# Nanobody variants against a HEPN domain-containing protein

The target was a HEPN domain-containing protein from Bacteria candidate phyla.

Target sequence: MDYKEVVMYWKKTAEHDFDTMLGLKKLKRYSDCLFFGHIVLEKILKALVVKITKKQSPRIHDLVRLHDLAKLNLSEEYILFLKEVNNFNIATRYPDFKLQFYQVCTRDFTEGYYKRIVALYEMLCQKLK

Starting nanobody, numbered sequentially along the chain: DVQLVESGGGLVQAGGSLRLSCAASGFTSSGDIMYWGRQAPGKGREWVSGIMSSGVPLAYASSVKGRFTISRDNAKNTLYLQMNNLKPEDTALYYCARVVQGDDDKAYWGQGTQVTVSS

This is the structural model for those sequences.
């Protein structure tokens, strides 16, 4: 598969999951919304990795590693944020944490992270151009 | 080598306080969730509390809420549990655990530190 087709694949699937994230927020499924926020950022970062390396992205979920592979050199504030978003994937995937994470994900908690995820996603989409 | 080492356990009178520490080593810095569990003699493991890399606590077990406080120091890679107003039923081996976003998605466990609360 040509690397440009792989970039488009990750971009299109990120767009699809972004719509899912919006829907989950509207349905007040807050923990699932933040889980999809991680997935959305993972996929757009994978698109950027493929764009710069011209190779398949590695099969990893760690947003900080993907950021480094894409050579984006974002500020420390963004790196710390990516570390926080990684937690949403971990918290949802492990049974020990899942019910506790549901309780943390209030409307206000989710809204704060949701806005930052959307803003970062849009910025990363612009870098893909 | 991934290691988690608990400390701070011991014998304490009911109503007293202890602070547990869990030093983590061998991990790369990429964000994690850390938590405390405990196991009383002859009983199953019980969730105590967890904390995200941001410092936001996960829910406390109802039996410890209001008495225990979880915290972390990311610069030192150390997890803490402040235990106040201890009761005999808090007697247990306290375990620290860490889950990182990674290729294997494994939970890592310490060996535990014993807390014994006398009446």
């Amino acid at each position: 598969m040509d690397y440009k087709e792989v970039v488009m694949y990750w971009k299109k699937t990120a767009e699809h999951d972004f719509d899912t994230m919006l829907g989950l927020k509207k349905l007040k499924r807050y923990s699932d919304c933040l889980f999809f926020g991680h997935i959305v950022l993972e996929k757009i970062l994978k698109a950027l990795v493929v764009k710069i390396t011209k190779k398949q992205s590695p099969r990893i979920h760690d947003l900080v590693r993907l950021h480094d592979l894409a050579k984006l050199n974002l500020s420390e504030e963004y790196i710390l944020f990516l570390k926080e978003v990684n937690n949403f994937n971990i918290a949802t995937r492990y049974p020990d944490f899942k019910l506790q994470f549901y309780q943390v994900c209030t409307r206000d908690f989710t809204e704060g992270y949701y806005k930052r995820i959307v803003a970062l996603y849009e910025m990363l989409c612009q870098k893909l151009k | 080598d991934v290691q988690l080492v608990e400390s701070g356990g011991g014998l304490v009178q009911a109503g007293g306080s202890l602070r547990l520490s869990c030093a983590a080593s061998g991990f790369t810095s990429s964000g994690d969730i850390m938590y405390w569990g405990r196991q009383a003699p002859g009983k199953g493991r019980e969730w105590v509390s967890g904390i995200m890399s941001s410092g936001v606590p996960l829910a406390y077990a109802s039996s410890v809420k209001g008495r225990f406080t979880i915290s972390r120091d990311n610069a030192k890679n150390t997890l803490y549990l402040q235990m106040n107003n201890l009761k005999p039923e808090d007697t247990a081996l306290y375990y620290c655990a860490r889950v990182v976003q990674g290729d294997d998605d494994k939970a890592y466990w310490g060996q535990g530190t014993q807390v014994t609360v006398s009446s």

All structures, and all verdicts on whether a change helped or hurt binding, came from computation rather than measurement.

## 1. Ile33→Leu and Leu58→Tyr

With Ile33→Leu in CDR1 and Leu58→Tyr in CDR2, the nanobody was predicted to bind more weakly than the starting design. Both original side chains had rested against target Phe97, with Ile33 also reaching target Asn87, Ile90 and Ala91, and Leu58 reaching Gln100 and Phe101. Different branching or added bulk may have fitted this largely hydrophobic patch poorly, but the design could not be placed reliably.

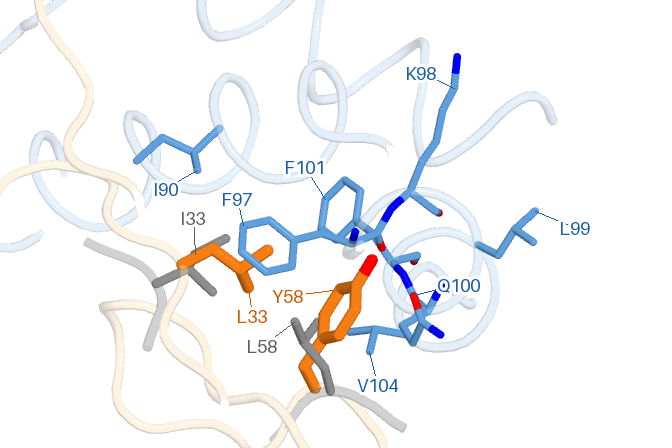
Ile33→Leu and Leu58→Tyr are overlaid on the earlier pose, with old side chains gray, new ones orange and target residues, including Ile90, Phe97 and Phe101, blue. The close-ups each come from a single predicted structure, whose polar contacts are dashed; the text goes by what most predictions agree on, which may be fewer bonds.

## 2. Pro57→Tyr and Ala59→Ser

The CDR2 changes Pro57→Tyr and Ala59→Ser were computed to be unfavorable relative to the start. Pro57 had only grazed target Val104, while Ala59 lay against target Gln100. The new pose was uncertain, though losing proline's rigidity could have mattered even with so little contact.

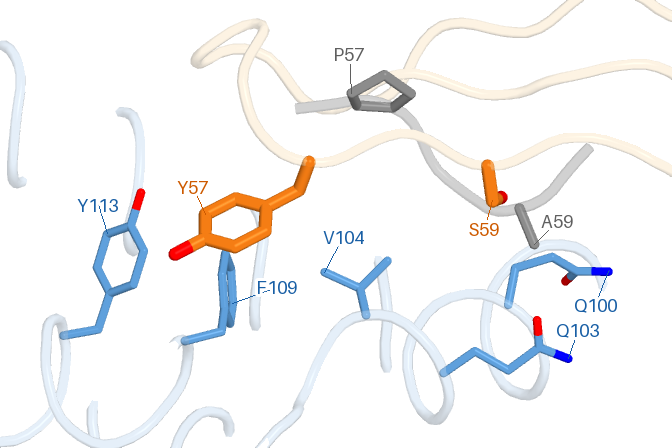
Pro57→Tyr and Ala59→Ser are laid onto the earlier pose beside target Gln100, Gln103 and Val104.

## 3. Ile33→Gln and Asp105→Ser

When Ile33→Gln was paired with Asp105→Ser in CDR3, predicted affinity fell below that of the start. The pair put a polar amide where isoleucine had met target Ile90 and Phe97, and removed the charge behind a salt bridge to target Arg93. Either could have been costly, and no dependable pose emerged.

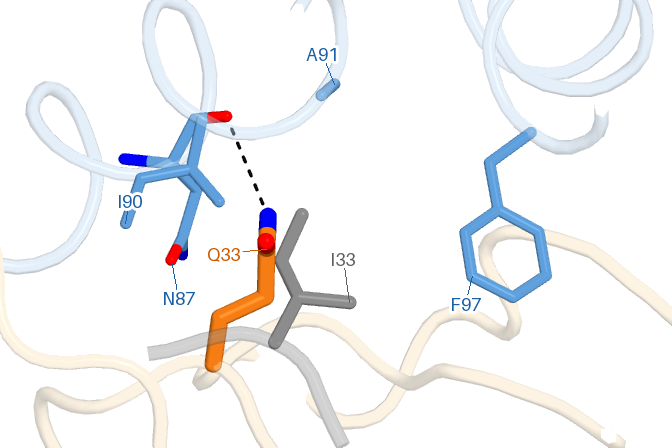
Ile33→Gln is shown with target Asn87, Ile90, Ala91 and Phe97.

## 4. Asp32→Asn and Val56→Met

Asp32→Asn in CDR1 and Val56→Met in CDR2 weakened the modelled interaction compared with the start. Asp32 had brushed target Asn87 and Ile90, and Val56 had leaned on target Phe109. With the new arrangement unresolved, these contacts did not explain the loss.

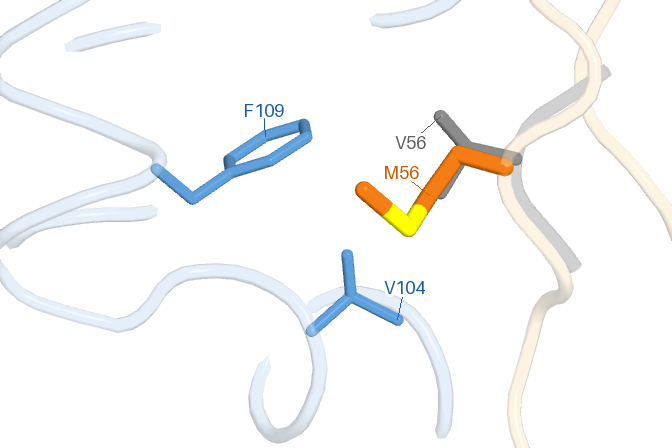
Val56→Met appears beside target Val104 and Phe109.

## 5. Met52→Gly and Leu58→Trp

Together, Met52→Gly and Leu58→Trp in CDR2 were predicted to destabilize the starting complex. Met52 had nestled against target Asn87, Phe101 and Phe109, and Leu58 against Phe97, Gln100 and Phe101. Glycine may have left a cavity, or tryptophan may have crowded the aromatic rings, but the model was too uncertain to tell.

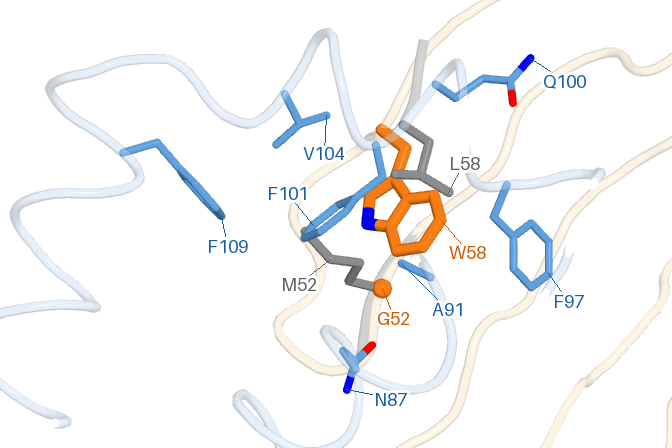
Met52→Gly and Leu58→Trp are superimposed on the earlier pose near target Asn87, Phe97, Phe101 and Phe109.

## 6. Tyr35→Asn and Ser53→Gly

Tyr35→Asn in CDR1 and Ser53→Gly in CDR2 lowered predicted affinity, leaving the starting design as the current lead. Tyr35 had contacted target Phe97, and Ser53 had hydrogen-bonded to target Asn87 through both backbone and side chain. Losing the ring or the serine hydroxyl was a plausible cause, although the new contacts could not be established.

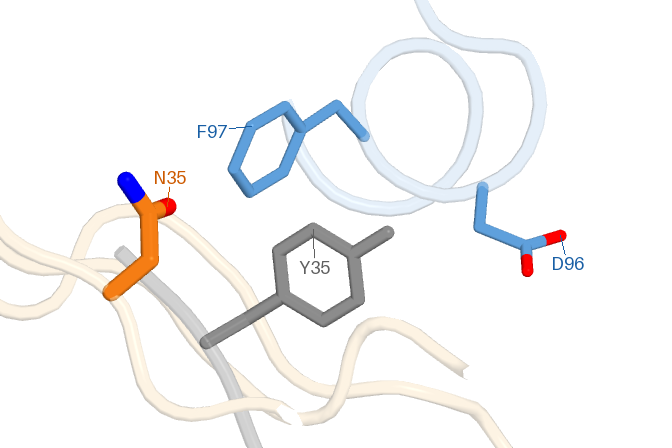
Tyr35→Asn is drawn with target Asp96 and Phe97.

## 7. Gly31→Ser and Val99→Ala

With Gly31→Ser in CDR1 and Val99→Ala in CDR3, the modelled interaction became much stronger, and this design became the current lead. Gly31 had scarcely met the target, whereas Ser31 hydrogen-bonded to the backbone of target Lys83 and to Asn86, against which it also packed. Ala99 kept valine's contacts with target Tyr94 and Phe97 but gave up Ile90.

Elsewhere, binder Tyr35 and framework Trp47 gained contact with target Asp96, and the backbone of binder Val100 formed a hydrogen bond to target Tyr94. Binder Gln101 lost contact with target Asp62. The hydroxyl may have anchored CDR1 while the smaller alanine let CDR3 settle, but neither change was tested alone.

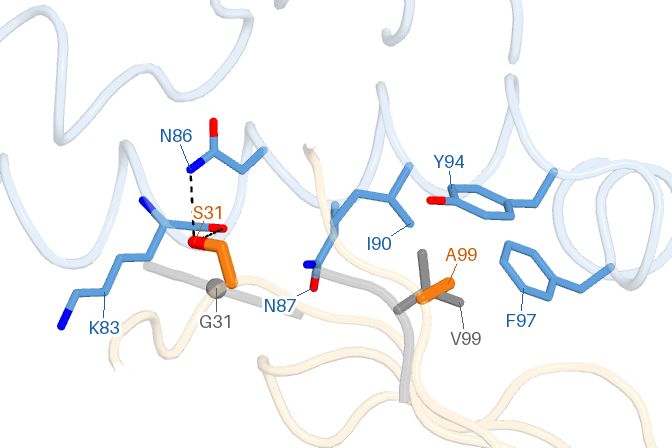
Gly31→Ser and Val99→Ala are shown among target Lys83, Asn86, Ile90, Tyr94 and Phe97.

## 8. Ser30→Thr and Asp32→Thr

Adding Ser30→Thr and Asp32→Thr to the current lead made predicted affinity fall sharply. In the lead, Ser30 only skimmed target Lys83, and Asp32 was similarly marginal at target Asn87 and Ile90. Such light contacts did not account for the drop, and the new pose was unreliable. The β-branched threonines may have distorted CDR1 around Ser31.

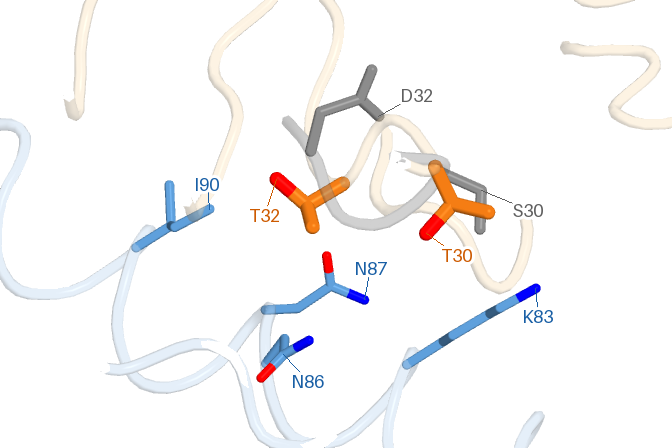
Ser30→Thr and Asp32→Thr appear with target Lys83, Asn86, Asn87 and Ile90.

## 9. Ser30→Gln and Ala59→Tyr

The design carrying Ser30→Gln and Ala59→Tyr was predicted to bind far more weakly than the current lead. Ser30 had little contact to lose, while Ala59 sat against target Gln100, where a tyrosine ring may have lacked room. No trustworthy pose was available to confirm this.

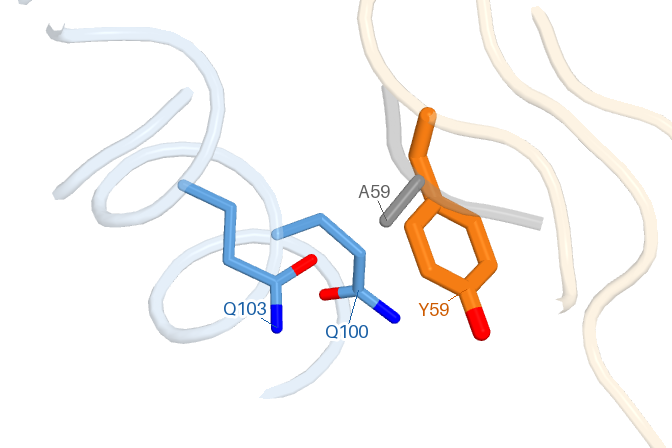
Ala59→Tyr is shown beside target Gln100 and Gln103.

## 10. Ile33→Asp and Asp105→Thr

Ile33→Asp with Asp105→Thr was computed to be highly unfavorable against the current lead. Ile33 had covered target Ile90, Ala91 and Phe97, a nonpolar surface that would offer a carboxylate little compensation for shedding water. Threonine also could not reproduce the salt bridge from Asp105 to target Arg93. Both explanations remained inferences because the binding geometry was uncertain.

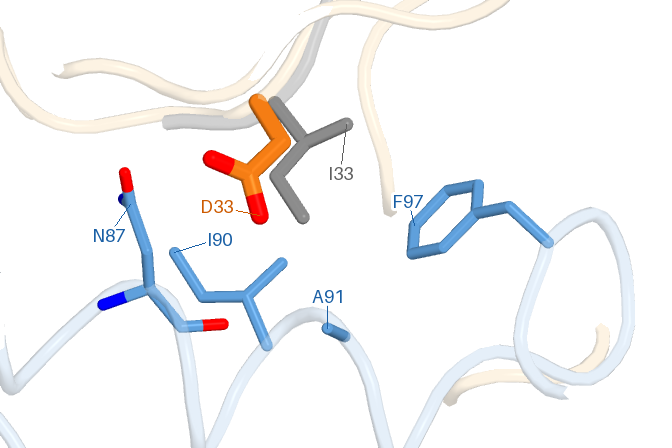
Ile33→Asp is overlaid on the earlier pose with target Asn87, Ile90, Ala91 and Phe97.

## 11. Met52→Glu

On its own, Met52→Glu was predicted to destabilize the current lead's complex severely. Methionine had lain against target Asn87 and Phe101, and the glutamate design could not be positioned with confidence. This site probably needed nonpolar bulk, a reading also consistent with the earlier glycine design.

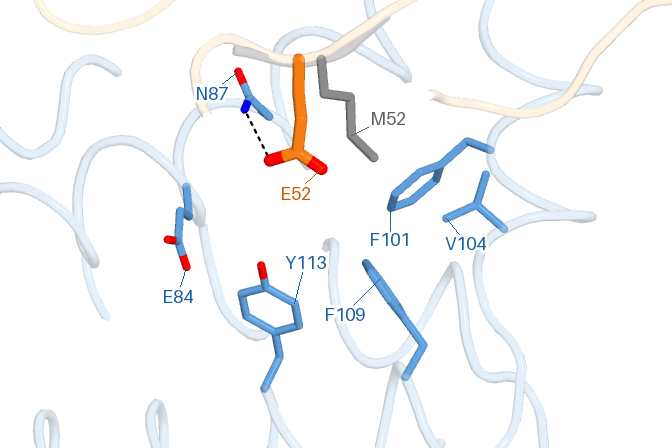
Met52→Glu is drawn among target Glu84, Asn87, Phe101 and Phe109.

## 12. Val56→Met and Lys106→Trp

Combining Val56→Met with Lys106→Trp in CDR3 gave a weaker modelled interaction than the current lead. Met56 kept valine's contact with target Phe109, and Trp106 made a backbone hydrogen bond to target Tyr94, which lysine had hardly reached. These contacts did not explain the decline. Both designs containing Met56 lost ground, but each carried another change.

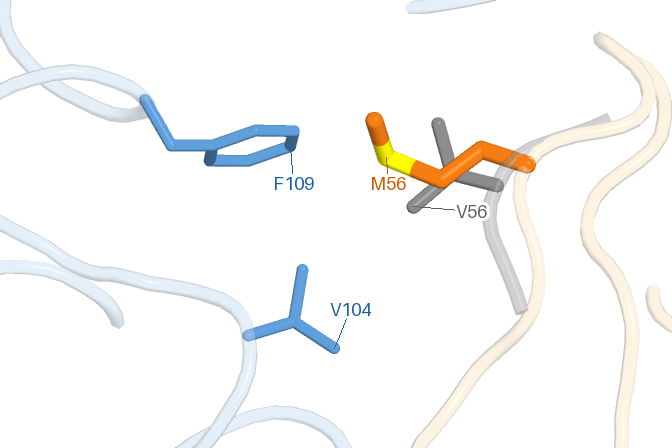
Val56→Met is shown with target Val104 and Phe109.

## 13. Ser30→Asn and Ser54→Leu

After Ser30→Asn in CDR1 and Ser54→Leu in CDR2, predicted affinity rose, and both were carried into the current lead. Where Ser30 had only brushed target Lys83, Asn30 hydrogen-bonded to target Asp62 and packed against it and Val64. Leu54 retained serine's contact with target Glu84 and extended to Leu80, while binder Ala107 gained contact with target Tyr94.

Asparagine may have offered a suitable reach and shape that threonine and glutamine lacked, and leucine added hydrophobic contact with a target helix. Their contributions were not separated.

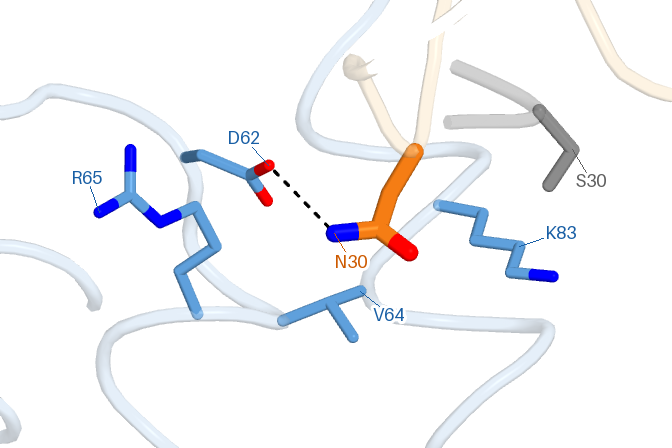
Ser30→Asn appears with target Asp62, Val64, Arg65 and Lys83.

## 14. Ser53→Glu and Ala99→Leu

With Ser53→Glu and Ala99→Leu, the design was predicted to bind much more weakly than the current lead. Glu53 touched target Lys83 and kept the backbone hydrogen bond to Asn87, but lost the side-chain one. Leu99 regained the contact with target Ile90 that valine had made, and binder Met52 reached target Phe88. Binder Asn30, however, lost its hold on target Asp62 and Val64. The larger side chains may have shifted the nanobody, adding packing at the expense of well-placed hydrogen bonds.

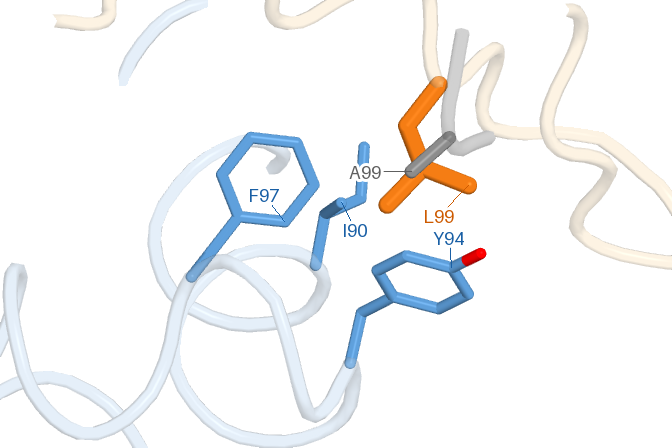
Ala99→Leu is shown against target Ile90, Tyr94 and Phe97.

## 15. Asp105→Tyr

The single CDR3 change Asp105→Tyr was predicted to stabilize the complex relative to the current lead, and it was kept. Aspartate had packed against target Arg93, formed a salt bridge with it and made a backbone hydrogen bond to target Tyr94. Tyrosine instead hydrogen-bonded to Arg93 and lay against both residues, while binder Ala107 lost its contact with Tyr94. The broad ring, still capable of polar bonding, apparently more than repaid the lost charge pairing. Serine and threonine, tried earlier alongside other changes, offered no comparable surface.

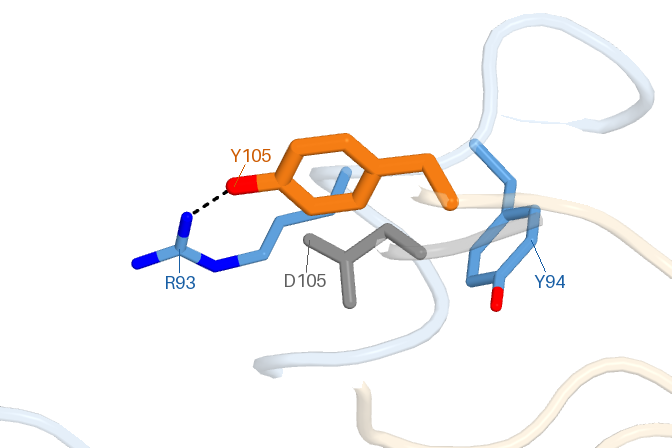
Asp105→Tyr is drawn beside target Arg93 and Tyr94.

## The resulting nanobody

Design 15 was the best overall and was predicted to bind far more tightly than the start, with a confidently modelled interface. It carried Ser30→Asn, Gly31→Ser, Ser54→Leu, Val99→Ala and Asp105→Tyr.

Final sequence: DVQLVESGGGLVQAGGSLRLSCAASGFTSNSDIMYWGRQAPGKGREWVSGIMSLGVPLAYASSVKGRFTISRDNAKNTLYLQMNNLKPEDTALYYCARAVQGDDYKAYWGQGTQVTVSS

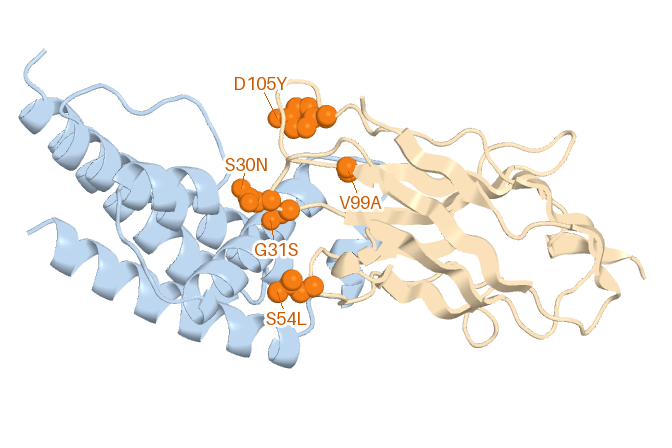
The whole final complex is shown with the target pale blue, the binder pale orange and side chains that differ from the start as orange spheres.

## What the predictions favored

The predictions favored hydrophobic coverage of target Ile90, Ala91, Phe97 and Phe101, supplied by nonpolar binder Ile33, Met52 and Leu58 and aromatic Tyr35 and Trp47. Beside this patch, they favored neutral hydrogen-bonding groups: binder Asn30 at target Asp62, Ser31 at Lys83 and Asn86, and Ser53 at Asn87. Binder Gln101, which was never varied, extended this network to target His38, His61, Asn86 and Asn89.

The best design also had a leucine at binder position 54 reaching target Leu80, a small alanine at 99 against Tyr94 and Phe97, and a tyrosine at 105 across Arg93 and Tyr94. Only the tyrosine's predicted benefit was isolated.

The clearest thing to avoid was a negative charge at binder position 52. Paired changes argued more tentatively against replacing Ile33 or Ser53, enlarging positions 56, 58, 59 or 99, or flanking Ser31 with threonines. Extra contact alone did not ensure higher predicted affinity, and the favored designs added it while preserving the hydrophobic patch and the hydrogen bonds to target Asn87.